# An antibody Fv against acylphosphatase

The target is acylphosphatase, a small enzyme that hydrolyzes acyl phosphates. The site spans part of a helix, neighboring strands and loops, and the C-terminal stretch of the chain.

Target sequence: MSNVRAHVYIRGHVLGVFFRATTKEKASEYGIHGWVKNCTDGRVEAVFEGKKEAVDKIIDWCWKGPAGAFVEEMQVHKEEHSDAFDGFSIIF

Starting Fv: VH: QVQLVQSGAEVKKPGSSVKVSCKASGYTSKNSFISWVRQAPGQGLEWIGGILLNSGYTNYNAKFQGRVTITVDKSTTTAYMELSSLRSEDTAVYFCARMIDVPLPSGFGVWGQGTTVTVSS VL: DIQMTQSPSSLSASVGDRVTITCKASQSIYTNLAWYQQKPGKAPKFLIYAASSLHSGVPDRFSGSGSGTDFTLTISSLQPEDFATYFCQQLLDETLTFGQGTKLEIK

Predicted complex (target, then binder):
């Protein structure tokens, strides 16, 4: 099974709903490495790296998000798996 | 226990550059976000930018964009901050700090000891 | 950028006093606020996260409250080691803005 990398941007009512913290929990549950951040433009931005099935699973979860979130749009950009992450972090 | 140890004090002339190191020791996730924060004499704290150690992802305060470069040596778990075109107002103590993000993005829980940079003609 | 404004800029108090320091954000940051303590010549020390949660090892005389734009740090009975400068910081977005600080001095 090959590893894949997805760079994701999420827009909607996604701030103040624990999106960063919940994404980190889901990433740990699914064995996903990478990071998540809140952008000044109001989007949530994330990089997910792991097995294709796990990456597809966390992207599917992101459409739902945590309780209180409302996802209006999501952009998913596939990138080459070339960097090794170790774990999943909230960044700024 | 994570510890952050910084390089020693620097005295620089206007127009030159300074490069400060921050070595992480003890247990360290390679996915750690290390930031640089400065404090001019008698002033408050100012975030400069940060780097994710494992990927080299960086983000900078717009005020410093173009003058600051933050890098990492993954093999030694050492972050570096280089500030160019120094002016007297860059005189400050420069700290590195590690973000605590479990269970949530909490704050800078671990700080280096600080590196004094003095810019004088 | 989200601006963080602390009040007062400084205050004098005696050992045993109850002290309240405030921090105001220019827009809602929900509960994404940290408090730090800094003594002269030292690095800041992490006190409170998520507006109201004490960091490990912080004495329970420290407490934090607030959400949205208005936040408070309270020290219920000042000790000699509490005289320091206190900073708040927003952690909502990537600008990571600090308040300007509140200096707590011995009376």
């Amino acid at each position: 099974m090959s590893n894949v990398r997805a760079h994701v941007y999420i827009r909607g009512h996604v701030l103040g709903v624990f999106f960063r913290a919940t994404t980190k929990e889901k990433a740990s549950e699914y064995g996903i490495h990478g990071w998540v951040k809140n952008c000044t433009d109001g989007r949530v931005e994330a990089v997910f790296e792991g097995k294709k099935e796990a990456v597809d699973k966390i992207i599917d979860w992101c459409w739902k998000g945590p309780a209180g979130a409302f996802v209006e749009e999501m952009q998913v950009h596939k990138e080459e798996h070339s960097d090794a992450f170790d774990g999943f972090s909230i960044i700024f | 226990q994570v510890q952050l140890v910084q390089s020693g004090a620097e005295v620089k002339k206007p127009g030159s550059s300074v490069k400060v190191s921050c070595k992480a020791s003890g247990y360290t996730s390679k996915n750690s976000f290390i930031s640089w924060v400065r404090q001019a004499p008698g002033q408050g704290l100012e975030w400069i930018g940060g780097i994710l150690l494992n990927s080299g992802y960086t983000n900078y305060n717009a005020k410093f964009q173009g003058r600051v470069t933050i890098t990492v040596d993954k093999s030694t778990t050492t972050a570096y901050m280089e500030l160019s075109s120094l002016r007297s107002e860059d005189t400050a103590v420069y700290f590195c700090a590690r973000m605590i993000d479990v269970p949530l993005p909490s704050g800078f829980g671990v700080w280096g000891q600080g590196t004094t940079v003095t810019v004088s003609s | 950028d989200i601006q963080m404004t602390q009040s007062p800029s400084s205050l004098s108090a005696s050992v045993g006093d109850r002290v309240t320091i405030t921090c105001k954000a220019s827009q809602s940051i929900y509960t994404n606020l940290a408090w730090y303590q800094q003594k002269p010549g030292k690095a800041p020390k992490f006190l409170i996260y998520a507006a109201s949660s004490l960091h490990s090892g912080v004495p329970d005389r420290f407490s934090g409250s607030g959400s949205g734009t208005d936040f408070t740090l309270t020290i219920s009975s000042l000790q000699p080691e509490d005289f320091a400068t206190y900073f708040c910081q927003q952690l909502l977005d990537e600008t990571l803005t600090f308040g300007q600080g509140t200096k707590l001095e011995i009376k």

Binder residues carry H: for the heavy chain or L: for the light chain, and target residues have no prefix. Numbering is sequential along each chain. All structures and outcomes are computed, and none has been checked by experiment. Each mutant is built on, and compared with, the best design so far, called the template.

## CDR-L1

What does L:Y30F do to the starting Fv?

Prediction: Predicted binding is about the same, so the template stays. Phenylalanine rests against Leu15 and Gly16 just as tyrosine does, suggesting that this nonpolar patch has little use for the hydroxyl.

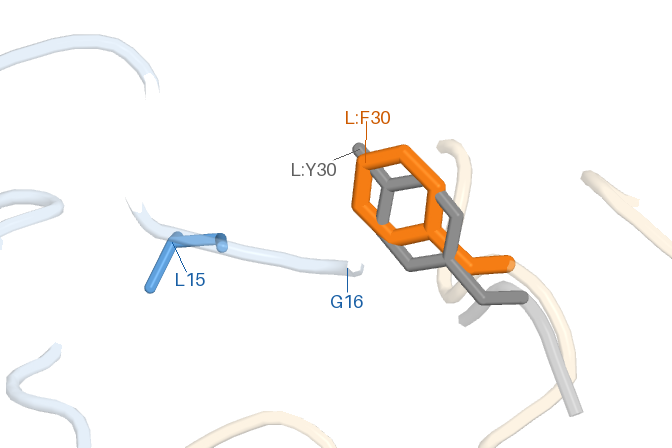
L:Y30F beside Leu15 and Gly16, with the old side chain gray, the new one orange and target residues blue. The close-ups each come from a single predicted structure, whose polar contacts are dashed; some don't hold up in repeat predictions, and the text doesn't count them.

What happens with L:Y30F + L:N32D?

Prediction: The predicted effect is neutral, and neither mutation is kept. The ring holds its contacts, while the hydrogen bond from L:Asn32 to Arg20 becomes a salt bridge. Elsewhere, H:Asn54 leaves Phe85. The cost of stripping water from aspartate may offset the new charge pairing.

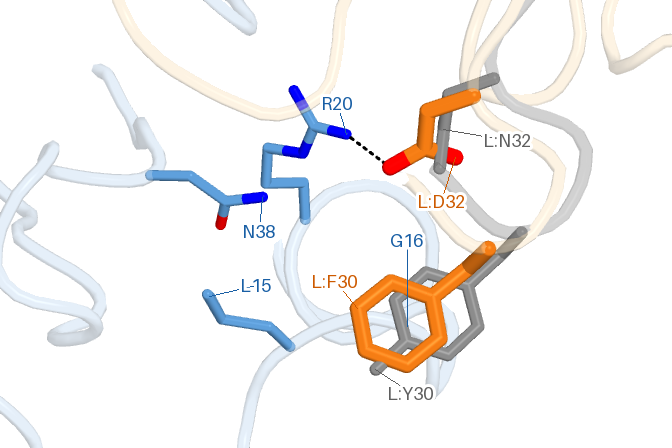
L:Y30F + L:N32D with Leu15, Gly16, Arg20 and Asn38.

## CDR-H2, CDR-H3 and the target's C-terminal stretch

How does H:S55A + H:Y57M, which removes both hydroxyls at these CDR-H2 positions, fare?

Prediction: It is a poorer predicted binder and is set aside. In the template, H:Ser55 touches Phe85, while H:Tyr57 lies against Trp35 and Ile91 and hydrogen-bonds to Lys37. The mutant cannot be placed reliably, so its contacts are unknown. Losing the aromatic ring is a plausible cause, but the mutations are not tested separately.

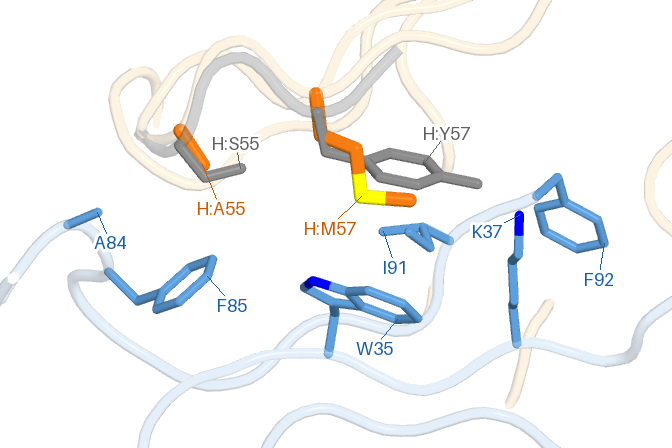
H:S55A + H:Y57M with Trp35, Lys37, Ala84, Phe85, Ile91 and Phe92.

What follows from H:M99E + L:Y30F, in CDR-H3 and CDR-L1?

Prediction: Predicted binding is stronger, and this mutant becomes the template. H:Glu99 meets Phe92 as methionine does, and L:Phe30 stays on Leu15 and Gly16. L:Asp93 gains contact with Thr40, while H:Asp101 loses its salt bridge to Lys24 and its hydrogen bond to the Ile90 backbone. Since L:Y30F alone is neutral, H:M99E is the likely contributor, though the contacts do not show why.

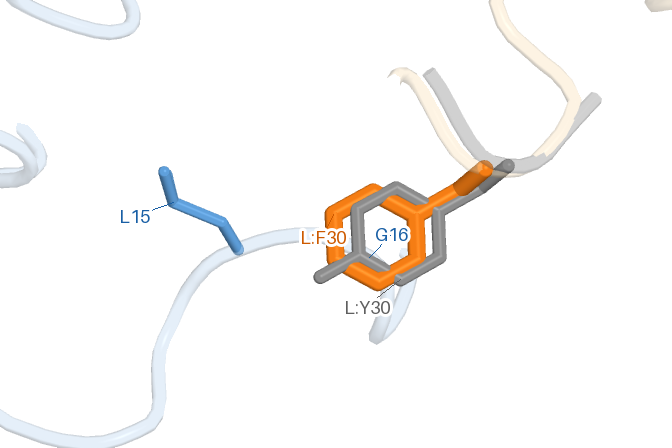
L:Y30F next to Leu15 and Gly16.

What is the effect of H:N54S + L:T95S, in CDR-H2 and CDR-L3?

Prediction: The predicted effect is positive, and both mutations are carried forward. H:Ser54 preserves asparagine's contact with Phe85, and L:Ser95, like threonine, only grazes Thr40. L:Leu92 picks up Leu15, while H:Leu52 leaves Ile91 and H:Pro105 leaves Phe92. These shifts neither explain the gain nor assign it to one mutation.

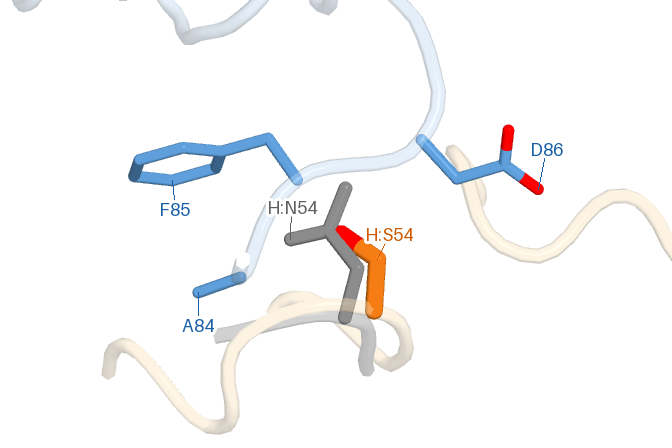
H:N54S with Ala84, Phe85 and Asp86.

What if H:S54G removes that CDR-H2 side chain altogether?

Prediction: The mutant is a better predicted binder and becomes the template. Glycine gives up Phe85 and merely brushes Ala84. However, H:Lys30 in CDR-H1 now hydrogen-bonds to the Asp83 backbone and lies along Ala84 and Phe85. Glycine may supply the room or flexibility for this, apparently outweighing the lost contacts of L:Leu92 with Leu15 and L:Glu94 with Phe92.

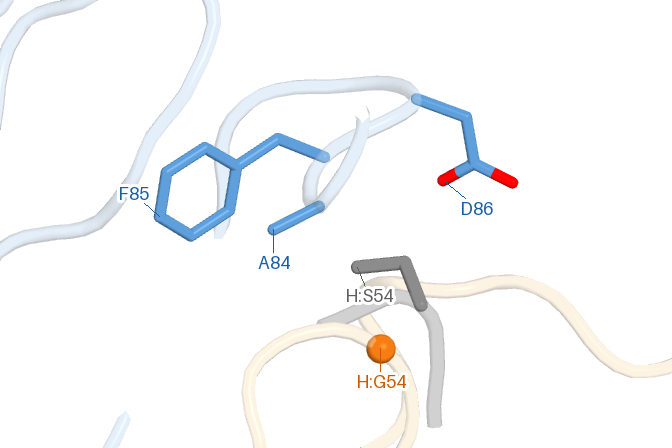
H:S54G with Ala84, Phe85 and Asp86.

How does H:G54N, a return to the starting residue, compare?

Prediction: Predicted binding is weaker, so glycine stays. Asparagine contacts Asp86 and hydrogen-bonds to its backbone, and CDR-H3 and CDR-L3 gain some packing. Yet H:Lys30 loses the very contacts it gained with glycine. This supports the idea that a side chain here can cost its neighbor more than it contributes itself.

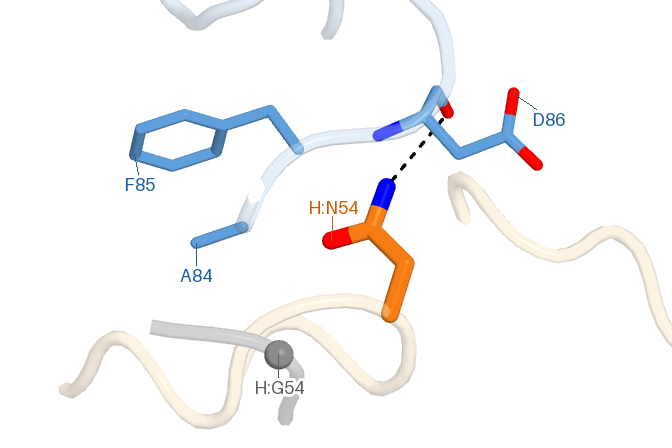
H:G54N with Ala84, Phe85 and Asp86.

What does the charge reversal H:E99R do in CDR-H3?

Prediction: The predicted effect is strongly negative, and glutamate is retained. Arginine keeps the Phe92 contact, reaches Ile90 and hydrogen-bonds to its backbone, so the contacts do not explain the drop. Because methionine and glutamate are both accommodated, arginine's bulk or positive charge may be at fault on a site that includes Arg20 and Lys24.

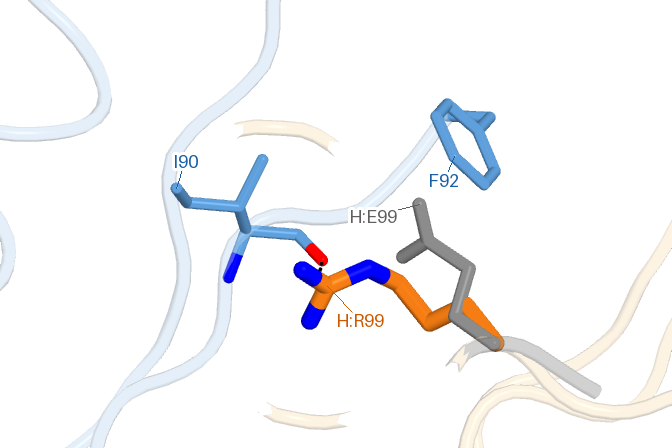
H:E99R with Ile90 and Phe92.

## CDR-H1 and the loop around Asp86

What comes of H:N31D + L:F30Y, in CDR-H1 and CDR-L1?

Prediction: This is a poorer predicted binder, and the template stands. H:Asn31 hydrogen-bonds to Ser89 and to the backbones of Gly34, Asp86 and Gly87. Aspartate loses the Gly34 bond, the side-chain bond to Ser89 and contact with Phe85. L:Tyr30 keeps Gly16 but not Leu15. Since the ring swap is neutral in the starting Fv, suspicion falls on aspartate, which lacks the amide's hydrogen-bond donor and brings negative charge near Asp86.

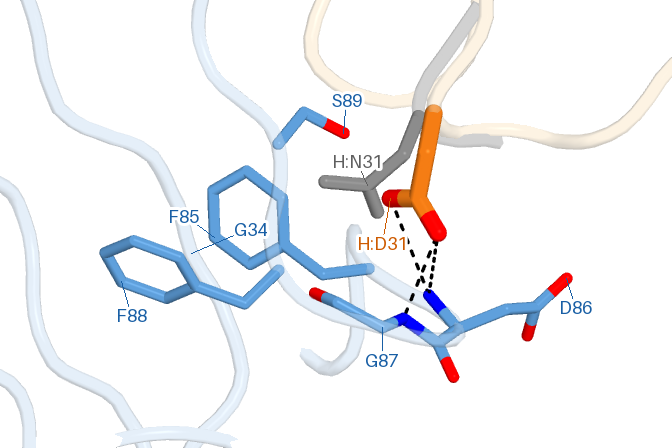
H:N31D with Gly34 and the stretch from Phe85 to Ser89.

How do the larger side chains of H:N31Q + H:L104Y fare in CDR-H1 and CDR-H3?

Prediction: Predicted binding is much weaker, and both are discarded. Glutamine retains bonds to Gly34, Gly87 and Ser89 but loses those to Asp86. H:Tyr104 touches Phe18 as leucine does, while the salt bridge from H:Asp101 to Lys24, present again in the template, disappears. Either residue could be too large for its place.

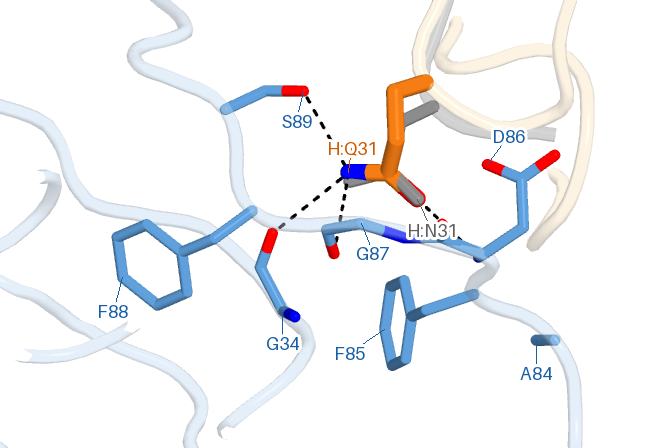
H:N31Q with Gly34 and the stretch from Ala84 to Ser89.

What is expected of H:K30V + H:L52K, in CDR-H1 and CDR-H2?

Prediction: A large negative predicted effect rules this pair out. In the template, H:Lys30 forms a salt bridge with Asp83 and runs along Ala84 to Asp86, while H:Leu52 sits against Trp35 and Phe85. No dependable bound arrangement emerges for the mutant. Removing a positive charge from an acidic loop could be costly, as could placing one against aromatic rings.

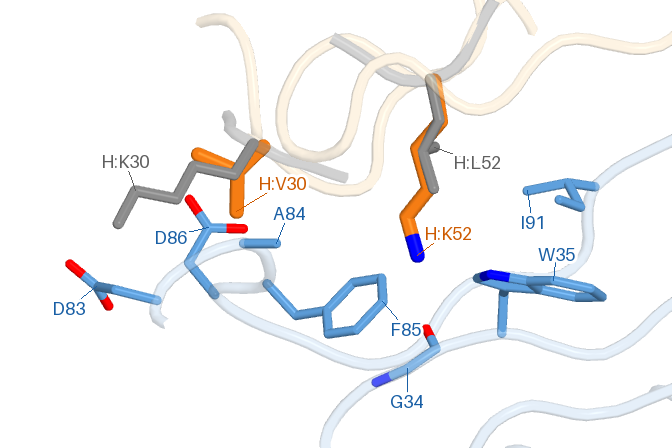
H:K30V + H:L52K laid onto the template's pose, with Gly34, Trp35, Asp83 to Asp86 and Ile91.

## CDR-L3

What does trimming side chains with L:L91G + L:L96V do?

Prediction: Predicted binding is essentially unchanged, and the template stays. L:Gly91 loses leucine's contact with Phe92 but keeps the backbone hydrogen bond to Arg20, which needs no side chain. L:Val96 still reaches Phe92. H:Phe108 comes against that ring as H:Phe33 and H:Asn59 stop packing there, suggesting that its surroundings can rearrange.

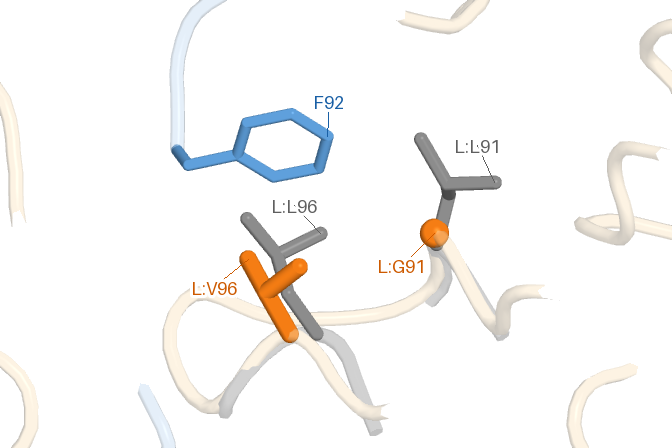
L:L91G + L:L96V with Phe92.

What results from H:G54N + L:E94D, in CDR-H2 and CDR-L3?

Prediction: The predicted effect is negative, and neither is adopted. The shorter L:Asp94 keeps the Lys37 salt bridge and gains Phe92, but loses packing with Cys39 and Thr40 and the bond to the Thr40 side chain. H:Asn54 touches Phe85, and H:Lys30 again loses contacts from Asp83 to Phe85. H:G54N alone weakens predicted binding, so the role of L:E94D is uncertain.

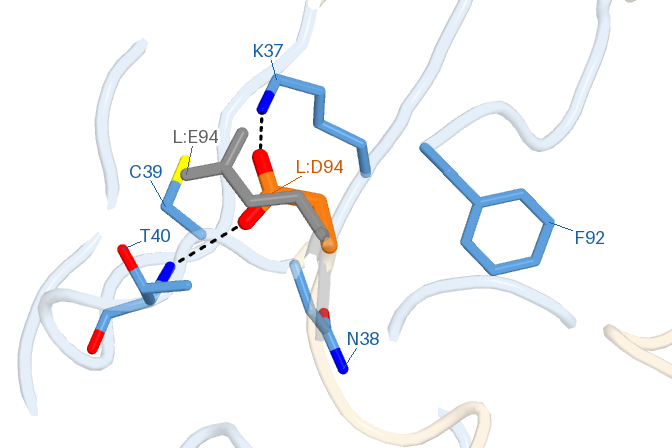
L:E94D with Lys37, Asn38, Cys39, Thr40 and Phe92.

## The heavy chain along Gly87 to Phe92

What does adding a hydroxyl in CDR-H1 through H:F33Y do?

Prediction: The mutant is a comparable predicted binder, so phenylalanine remains. Tyrosine preserves the contacts with Ile91 and Phe92 and adds a hydrogen bond to the Phe92 backbone. That bond may simply replace one made with water.

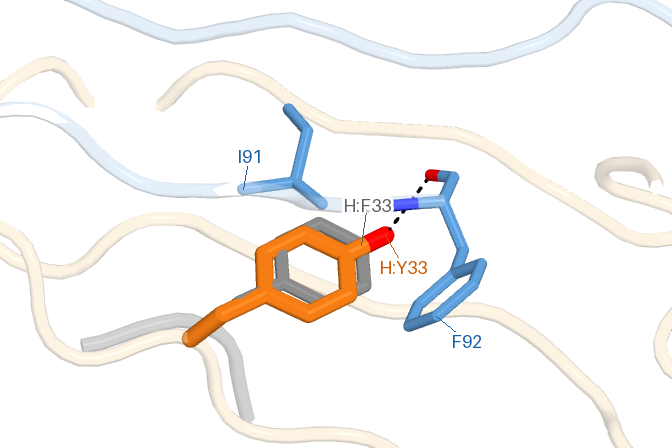
H:F33Y with Ile91 and Phe92.

How does H:N31L + H:P105Q, in CDR-H1 and CDR-H3, turn out?

Prediction: It is a far poorer predicted binder and is not kept. H:Leu31 touches Gly87 and Phe88 and retains the backbone bond to Ser89, but cannot form asparagine's side-chain hydrogen bonds. H:Pro105 rests on Arg20 and Ile90, whereas glutamine finds no lasting contact. Both losses may matter, and their shares are unknown.

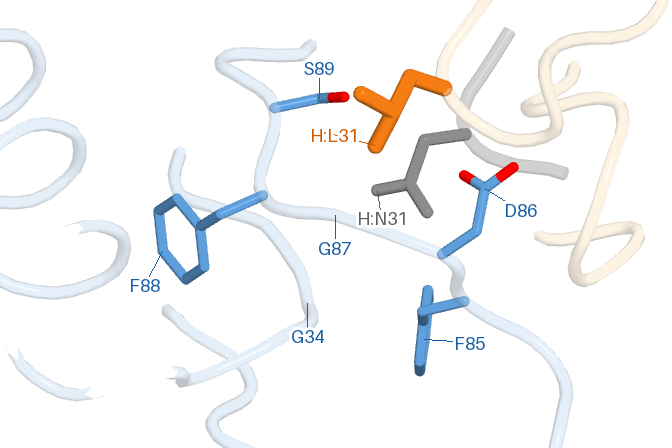
H:N31L with Gly34 and the stretch from Phe85 to Ser89.

## The whole interface

The best design carries H:N54G + H:M99E + L:Y30F + L:T95S. Its predicted binding is far stronger than that of the starting Fv, and its interface is modelled with confidence.

Final Fv: VH: QVQLVQSGAEVKKPGSSVKVSCKASGYTSKNSFISWVRQAPGQGLEWIGGILLGSGYTNYNAKFQGRVTITVDKSTTTAYMELSSLRSEDTAVYFCAREIDVPLPSGFGVWGQGTTVTVSS VL: DIQMTQSPSSLSASVGDRVTITCKASQSIFTNLAWYQQKPGKAPKFLIYAASSLHSGVPDRFSGSGSGTDFTLTISSLQPEDFATYFCQQLLDESLTFGQGTKLEIK

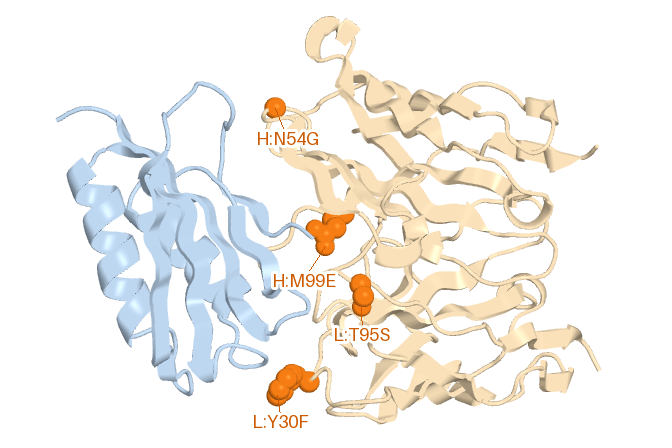
The final complex, with the target pale blue, the binder pale orange and side chains that differ from the start as orange spheres.

Along Asp83 to Ser89, the predictions favor lysine at H:30, asparagine at H:31 to bond with the target's backbone, and glycine at H:54, which seems to let the lysine settle. They favor keeping H:Leu52 and H:Tyr57 against Trp35, and H:Pro105 against Arg20 and Ile90. Apart from the glycine, these preferences rest on paired mutations.

Beside Phe92, glutamate is the favored residue tried at H:99, and either phenylalanine or tyrosine serves at H:33. The light chain supplies an aromatic ring at L:30 for Leu15 and Gly16, hydrogen bonds to Arg20, and the acidic L:Glu94 for Lys37 and Thr40.

The predictions disfavor arginine at H:99, asparagine at H:54, and every tested pair that replaces H:Asn31 or the residues lying on Trp35. An added hydrogen bond or salt bridge is not enough by itself to strengthen predicted binding.